The target was an AcrR-family DNA-binding transcriptional regulator from Amycolatopsis.

Target sequence: MSGPARDGRAARWEGQRERRRAEFVEAAIAAIEEHGPDVLTEQIAARAGVARTRLYRHFADRADLQEAVCRRIVERLMGELAPIWRRGRSPMELITSAVDTILRWLGAHEPLYRYLGRCSRVDSGRSAALGDVTGTFALSLSRLLTGALDTLGRDGRGTEPFCFGLVAFTEASVGRWLARPGDLPAADFSADLVRGLWALLDAFLRERGVPVDPDRPLPEQLPIPALAPDPARSVTPGESERHPANRAFRDRRSGARVSAPRTNADARPHG

Starting sequence of the minibinder: MDLYDFLKELFNEFFEEQWEAFKEIIRRNRESGGSGSEDEDESLYRKFFRYMLYSVLVFIILVVIISIYNYRR

Co-folded model of the target and the binder:
Amino acid sequence: MSGPARDGRAARWEGQRERRRAEFVEAAIAAIEEHGPDVLTEQIAARAGVARTRLYRHFADRADLQEAVCRRIVERLMGELAPIWRRGRSPMELITSAVDTILRWLGAHEPLYRYLGRCSRVDSGRSAALGDVTGTFALSLSRLLTGALDTLGRDGRGTEPFCFGLVAFTEASVGRWLARPGDLPAADFSADLVRGLWALLDAFLRERGVPVDPDRPLPEQLPIPALAPDPARSVTPGESERHPANRAFRDRRSGARVSAPRTNADARPHG
Amino acid sequence: MDLYDFLKELFNEFFEEQWEAFKEIIRRNRESGGSGSEDEDESLYRKFFRYMLYSVLVFIILVVIISIYNYRR
């Protein structure tokens, strides 16, 4: 019954190190909330009860600290979004709850949002990195939507420009309202944003034969075959074609058969 | 399978993919010597954060609507 003491000791030291990094990240967030986005490293260290040099024993440099803080800020927001996944909600209720949560967070945590604005700044006129951030998000959304349409046997052409358009619409609307809200309260802006997003999505889906009732509560159970694309087929535009641009524009093969295996055990006819 | 558990898992996977891609963007930007002036520049972290916010809405809409289509009729 003798385990190596070194292995258990190494695991304890690594766990303590992770806890200390997390403590300093929480102290940094609290310091940003208290002192604003220009918080000094000394203020963070003071809030954690340590000297500045001791803080940097746990972070390789300022960039390491900034990355950890920014990741944690995003994690906190994602945690506030988790409750929107309640059963019995309609699509419109989920969307509205998410938008309201996001706008409320932005108003309640302005110092954190401004702090993010001070990290990793780039020349907006010359840096490809800004476009890379946008492209990564929009292409990932496009792959998800295309895959889902393919599972439904629907035409996926046009999904990529549509997803880029949704992202652009949201960013332009939110960015302008945050800069100049005027007399428009957040709740009213939220309702306008949701209506606009729904109108775009509904038009896109209806054209492809996918009508959706935004007020009908979601089912609690997901028919796995209906939403699980065939991984062996992997017909998304990102498959290993070696020429992604050409393949992305030519992926109208979404007419692939969609087997409905749930009919084998539960013969539920199409109504 | 529980639809809401599936959607939460899918969202978490999406976030991790975006974060890893973003770290690579940050790394490449540093190797190119890329910080600009604070006065007229945009922040990569703030842009990433905003896009995570915005893409959550789009993601929710897309997955939920497809689920409803398969469920309704």

The structures and binding effects described here are model predictions, and experiments might show something different.

The first trial assessed the E38D/L57I variant, which was predicted to bind more strongly than the starting design. Ile57 kept leucine's contact with target Leu197 and also reached Val99, suggesting that the β-branched side chain suited this nonpolar patch. Asp38 lost a backbone hydrogen bond to target Arg121 and lay near the like-charged Asp123. The pose shifted, and neither edit could be credited alone. The variant became the current lead.

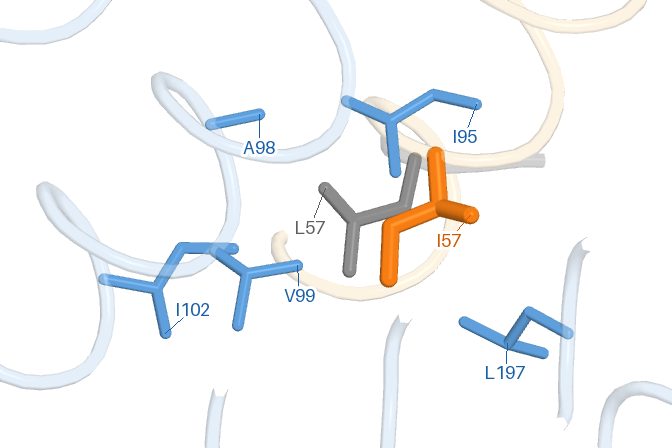
L57I beside target Ile95, Ala98, Val99, Ile102 and Leu197, with the old side chain in gray, the new one in orange and target residues in blue. In every panel, a dashed line is a polar contact in that particular model; a bond that most other predictions lack is treated as absent in the text.

Engineered into the current lead, Y45A, R50K and R72M greatly loosened predicted binding, leaving no reliable pose. Binder Tyr45 had rested against target Glu67, Cys70, Cys119 and Ser120, while Arg50 had formed a salt bridge with Glu171. Binder Arg72 had no lasting contact. Losing the aromatic ring or altering the salt bridge therefore seemed the likelier cause. The edits were discarded.

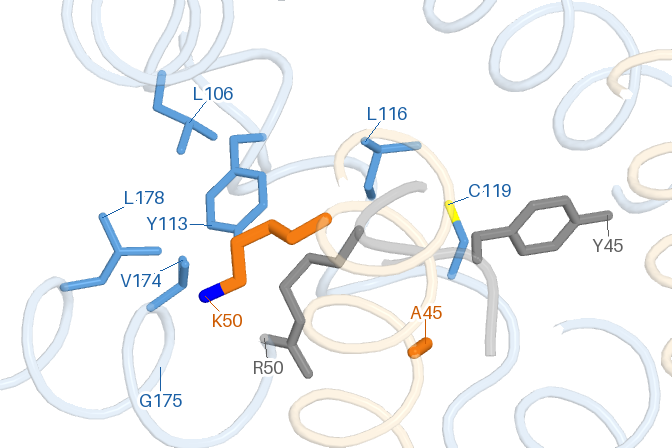
Y45A and R50K, laid onto the earlier pose, near target Leu106, Tyr113, Leu116 and Cys119.

Following F15M, E17R and E42P, the complex showed impaired binding in the model. Binder Phe15 had spanned target Arg71, Val74 and Met78, whereas methionine reached only Met78. The charge reversal at position 17 removed a salt bridge to target Arg143. Pro42, which has no amide hydrogen to donate, lost the backbone hydrogen bond with target Val122 and its neighboring contacts. Any of these losses could have mattered. The pose moved, and the lead was retained.

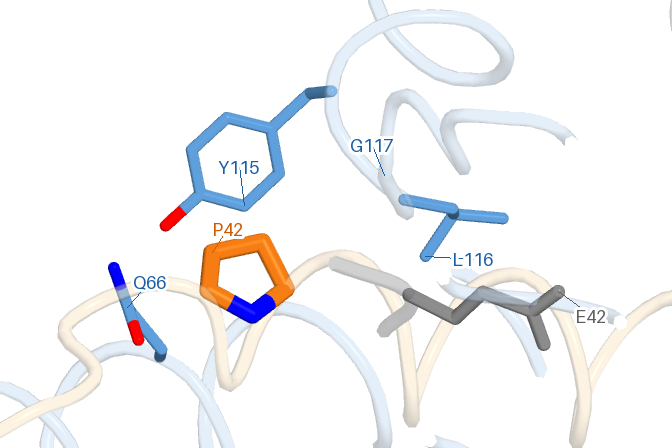
E42P, with the old binder laid onto the new pose, near target Gln66, Tyr115, Leu116 and Gly117.

The F14M/L62R/R73Q variant was predicted to bind far less strongly than the current lead and was rejected. No dependable pose emerged. Binder Phe14 had lain against target Phe137, Ser140, Leu141 and Leu144, and binder Leu62 against Leu145. A charged arginine on this largely nonpolar surface was a plausible liability, as was the loss of the phenyl ring.

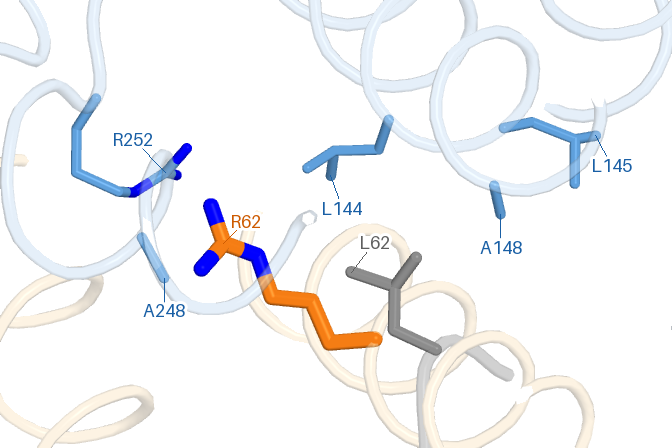
L62R near target Leu144, Leu145 and Ala148.

Introduced alone, R73Q essentially preserved predicted binding and was not adopted. Neither arginine nor glutamine at the binder's C-terminus held a steady contact with the target. This pointed to F14M, L62R or both as the source of the preceding loss.

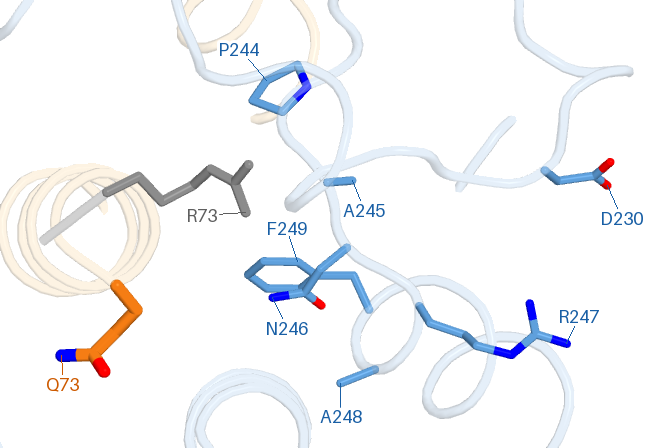
R73Q near target Asp230 and the stretch from Pro244 to Phe249.

Following K47H, I61L and N70I, computed binding improved. Like lysine, His47 lay against target Leu130 and Val133, but it added hydrogen bonds to Thr134 and the Leu130 backbone, while binder Tyr51 lost its own bond to Thr134. Leu61 extended a nonpolar contact with target Leu201 to Ile95 and Leu197. Ile70 only grazed Leu152 and Pro223. Positions 47 and 61 thus offered the likelier explanation, and all three edits entered the lead.

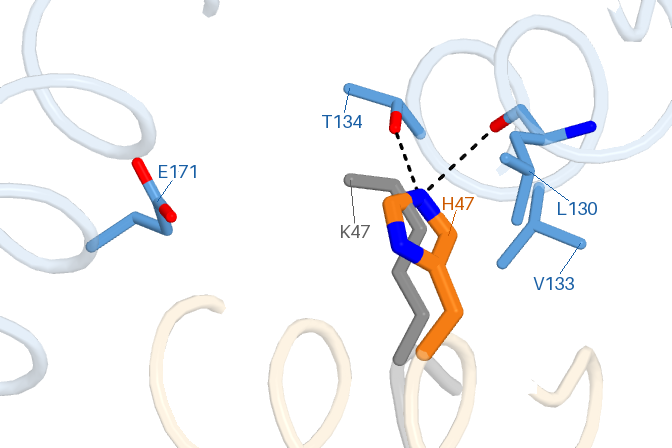
K47H among target Leu130, Val133, Thr134 and Glu171.

The F49S/V63H/I68W variant was expected to bind much more weakly than the current lead, and its pose could not be placed with confidence. Binder Phe49 had occupied a hydrophobic pocket formed by target Val74, Leu77, Trp105, Tyr113 and Leu116, which a small, polar serine could hardly fill. Val63 had touched target Leu144, and Ile68 had touched Pro91 and Leu218. The effects could not be separated in this trial, and the variant was dropped.

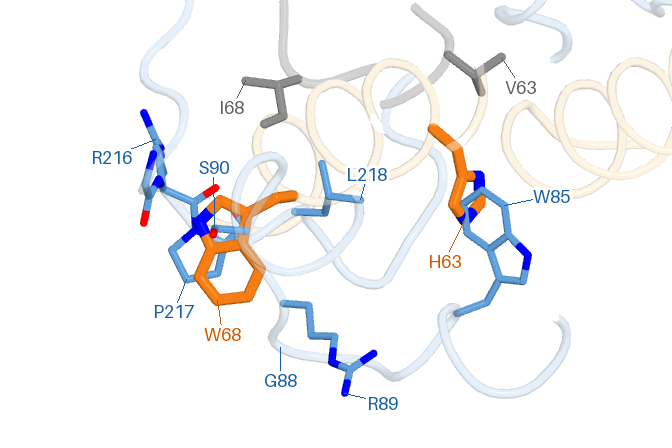
I68W and V63H, laid onto the earlier pose, with target Trp85, Arg89, Arg216 and Leu218.

Engineered into the current lead, Y45M loosened predicted binding and was set aside. Methionine met target Gln66 and Glu67 but gave up tyrosine's contacts with Cys70, Cys119 and Ser120. Binder His47 also lost its hydrogen bond to the target backbone. Together with the earlier variant containing Y45A, this suggested that a broad ring served the position better than a small or flexible side chain.

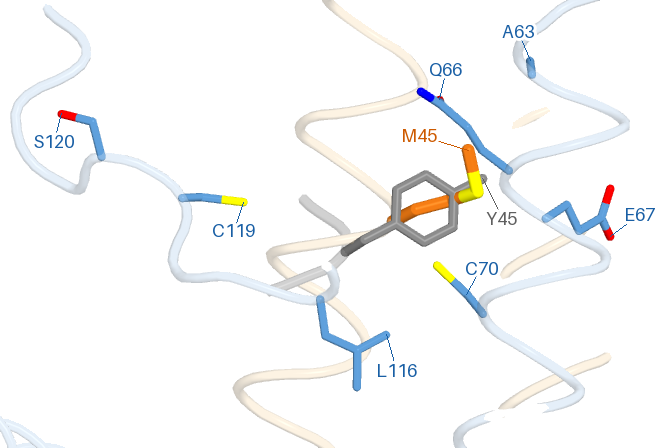
Y45M beside target Gln66, Glu67, Cys70, Cys119 and Ser120.

Following Y51D, modelled binding was impaired, so tyrosine stayed. Its ring had lain against target Thr134, Phe137, Val167 and Glu171. Aspartate kept only the Phe137 contact and brought a negative charge close to Glu171, and the pose shifted. Lost packing and charge repulsion probably both contributed.

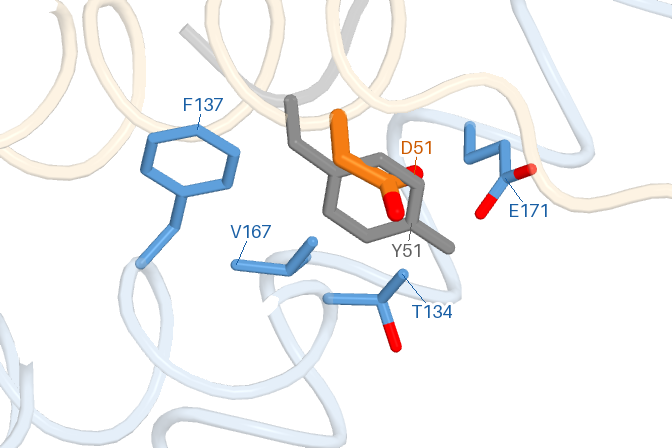
Y51D among target Thr134, Phe137, Val167 and Glu171.

The E17D/I57L variant was predicted to bind less strongly than the current lead and was not kept. Binder Glu17 had by now only brushed target Ser140 and Arg143, and the shorter aspartate made no lasting contact. Restoring leucine at position 57 exchanged target Ile95 for Ala98 while retaining Val99 and Ile102. The result agreed with the first trial in suggesting a preference for isoleucine, although neither trial isolated it.

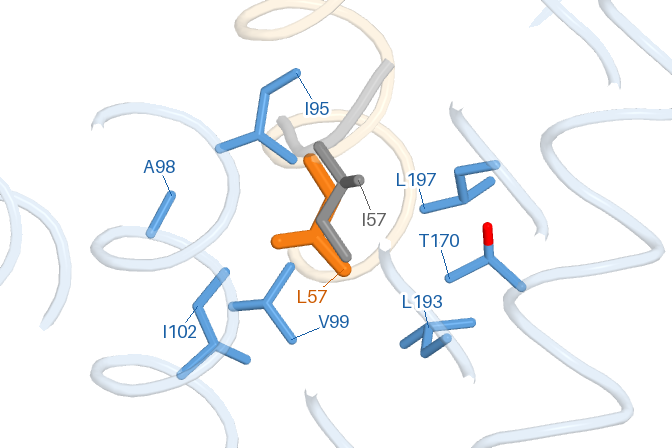
I57L beside target Ile95, Ala98, Val99 and Ile102.

Introduced together, D2L and F48L sharply loosened predicted binding. Binder Asp2 had formed a salt bridge with target Arg87, whereas leucine merely skimmed Glu220, Gln221 and Leu222. Phe48 had pressed against target Val133 and Phe137, but in the shifted pose Leu48 met Cys70 instead. Losing the ion pair, the aromatic contact or both could have been responsible, and the lead stood.

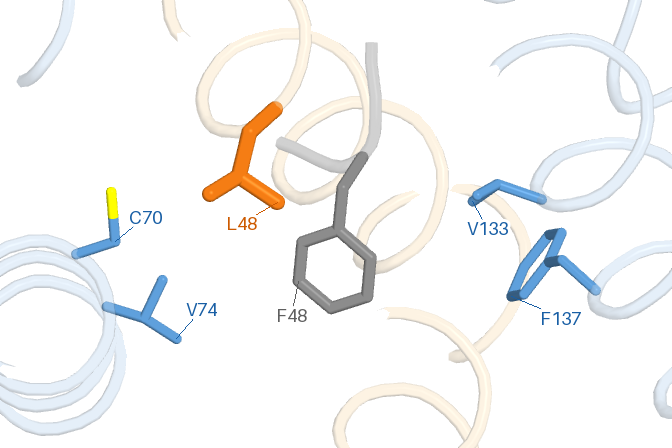
F48L near target Cys70, Val74, Val133 and Phe137.

Following I68W alone, the complex showed improved binding in the model. Tryptophan retained the contacts with target Pro91 and Leu218, reached Val212, Asp213 and Arg216, and formed a hydrogen bond to the Arg216 backbone as the pose adjusted. The indole, with its broad face and NH donor, apparently suited this target loop. The earlier loss with F49S/V63H/I68W therefore probably arose from the other two edits. This variant became the current lead.

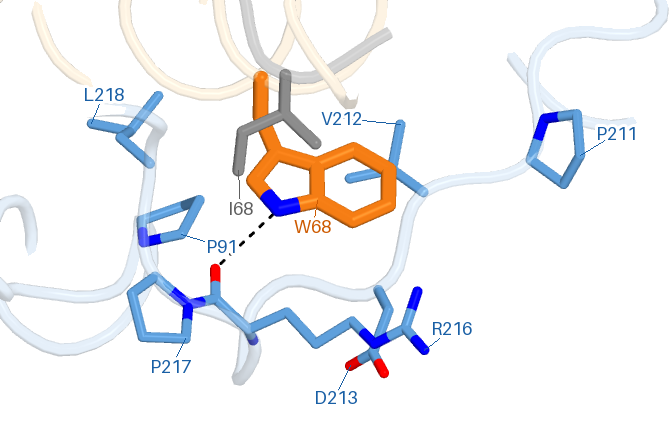
I68W beside target Pro91, Val212, Asp213, Arg216 and Leu218.

The L3T variant was predicted to bind far less strongly than the current lead and was rejected. Threonine kept the contacts with target Leu218 and Leu222 and the backbone hydrogen bond with Glu220. It no longer packed against Pro219, but added hydrogen bonds to the backbones of Pro219 and Leu222. Leucine's greater nonpolar bulk may have outweighed these bonds, though the contacts did not readily explain so large a loss.

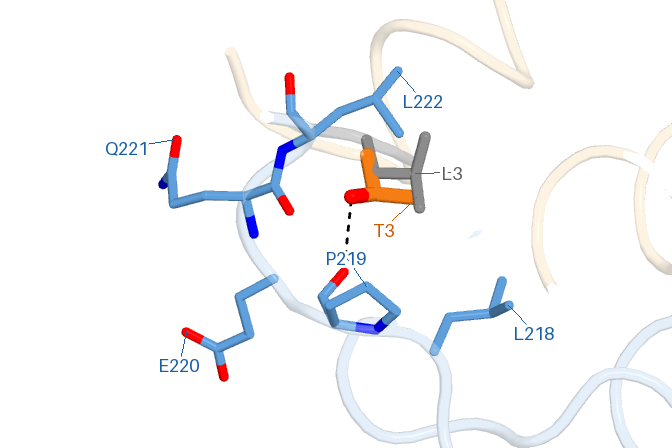
L3T along target Leu218, Pro219, Glu220, Gln221 and Leu222.

Engineered into the current lead, Y54A and V64T tightened predicted binding, and both were carried forward. Ala54 still touched target Thr170 and Glu171 but no longer Val174. Thr64 kept Pro91 and Leu94 and lost Trp85. Elsewhere, binder Asp5 gained a salt bridge with target Arg87, and Phe15 gained contact with Met78. Removing the bulky tyrosine may have let the binder settle better, but the edited residues' own contacts did not explain the gain.

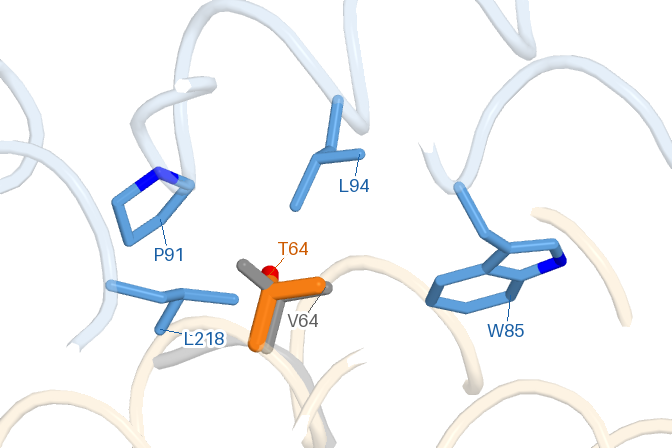
V64T near target Trp85, Pro91, Leu94 and Leu218.

Following E16Y, F49I and Y69L, computed binding was severely impaired and the pose shifted. Tyr16 lay against target His243, giving up glutamate's salt bridge to target Arg71. Ile49 kept Leu106 and Leu116 and gained Leu77, but lost Val74 and Tyr113. Leu69 retained most of tyrosine's contacts apart from target Pro211. Both replacements of Phe49 had thus accompanied large losses, though always alongside other edits. The variant was discarded.

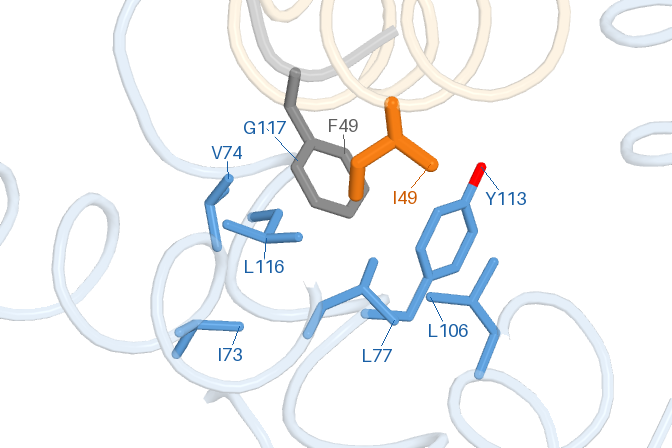
F49I among target Val74, Leu77, Leu106, Tyr113 and Leu116.

The best design overall carried E38D, K47H, Y54A, L57I, I61L, V64T, I68W and N70I. It was predicted to bind far more strongly than the starting design, with a confidently modelled interface.

Final sequence: MDLYDFLKELFNEFFEEQWEAFKEIIRRNRESGGSGSDDEDESLYRHFFRYMLASVIVFILLVTIISWYIYRR

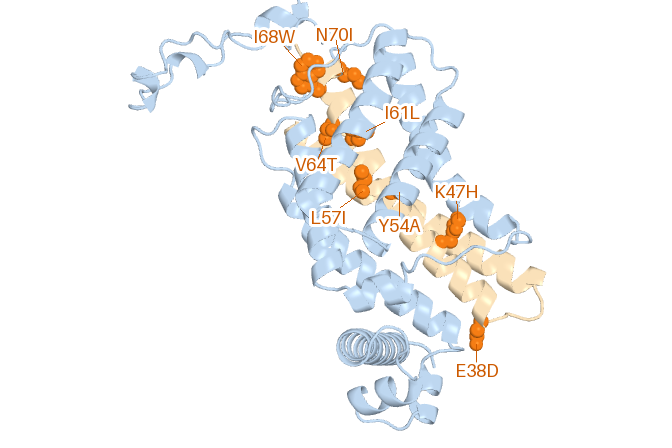
The whole final complex, with the target in pale blue, the binder in pale orange and side chains that differ from the start as orange spheres.

For this target, the predictions favored extensive nonpolar packing, mainly along the binder's second helix, with well-placed polar contacts. Single edits gave the clearest evidence. They supported binder Leu3 against the target's Leu218–Leu222 loop, Tyr45 beside target Glu67, Tyr51 against Phe137 and Val167, and Trp68 between Pro91 and the loop around Arg216.

Combined edits suggested, less firmly, keeping phenylalanine at binder positions 14, 15, 48 and 49, and aliphatic side chains at Ile57, Leu61 and Leu62. They also favored His47 as a hydrogen-bonding partner for target Leu130 and Thr134, and allowed a small residue at position 54. Binder Asp2, Glu16 and Arg50 appeared worth keeping opposite target Arg87, Arg71 and Glu171, respectively, whereas position 73 tolerated glutamine.

The predictions disfavored an acidic residue at binder position 51 near target Glu171, a small polar residue at position 3 and loss of the ring at position 45. Variants that put charged or polar side chains on the target's hydrophobic patches around Leu145 and Leu116 also fared poorly.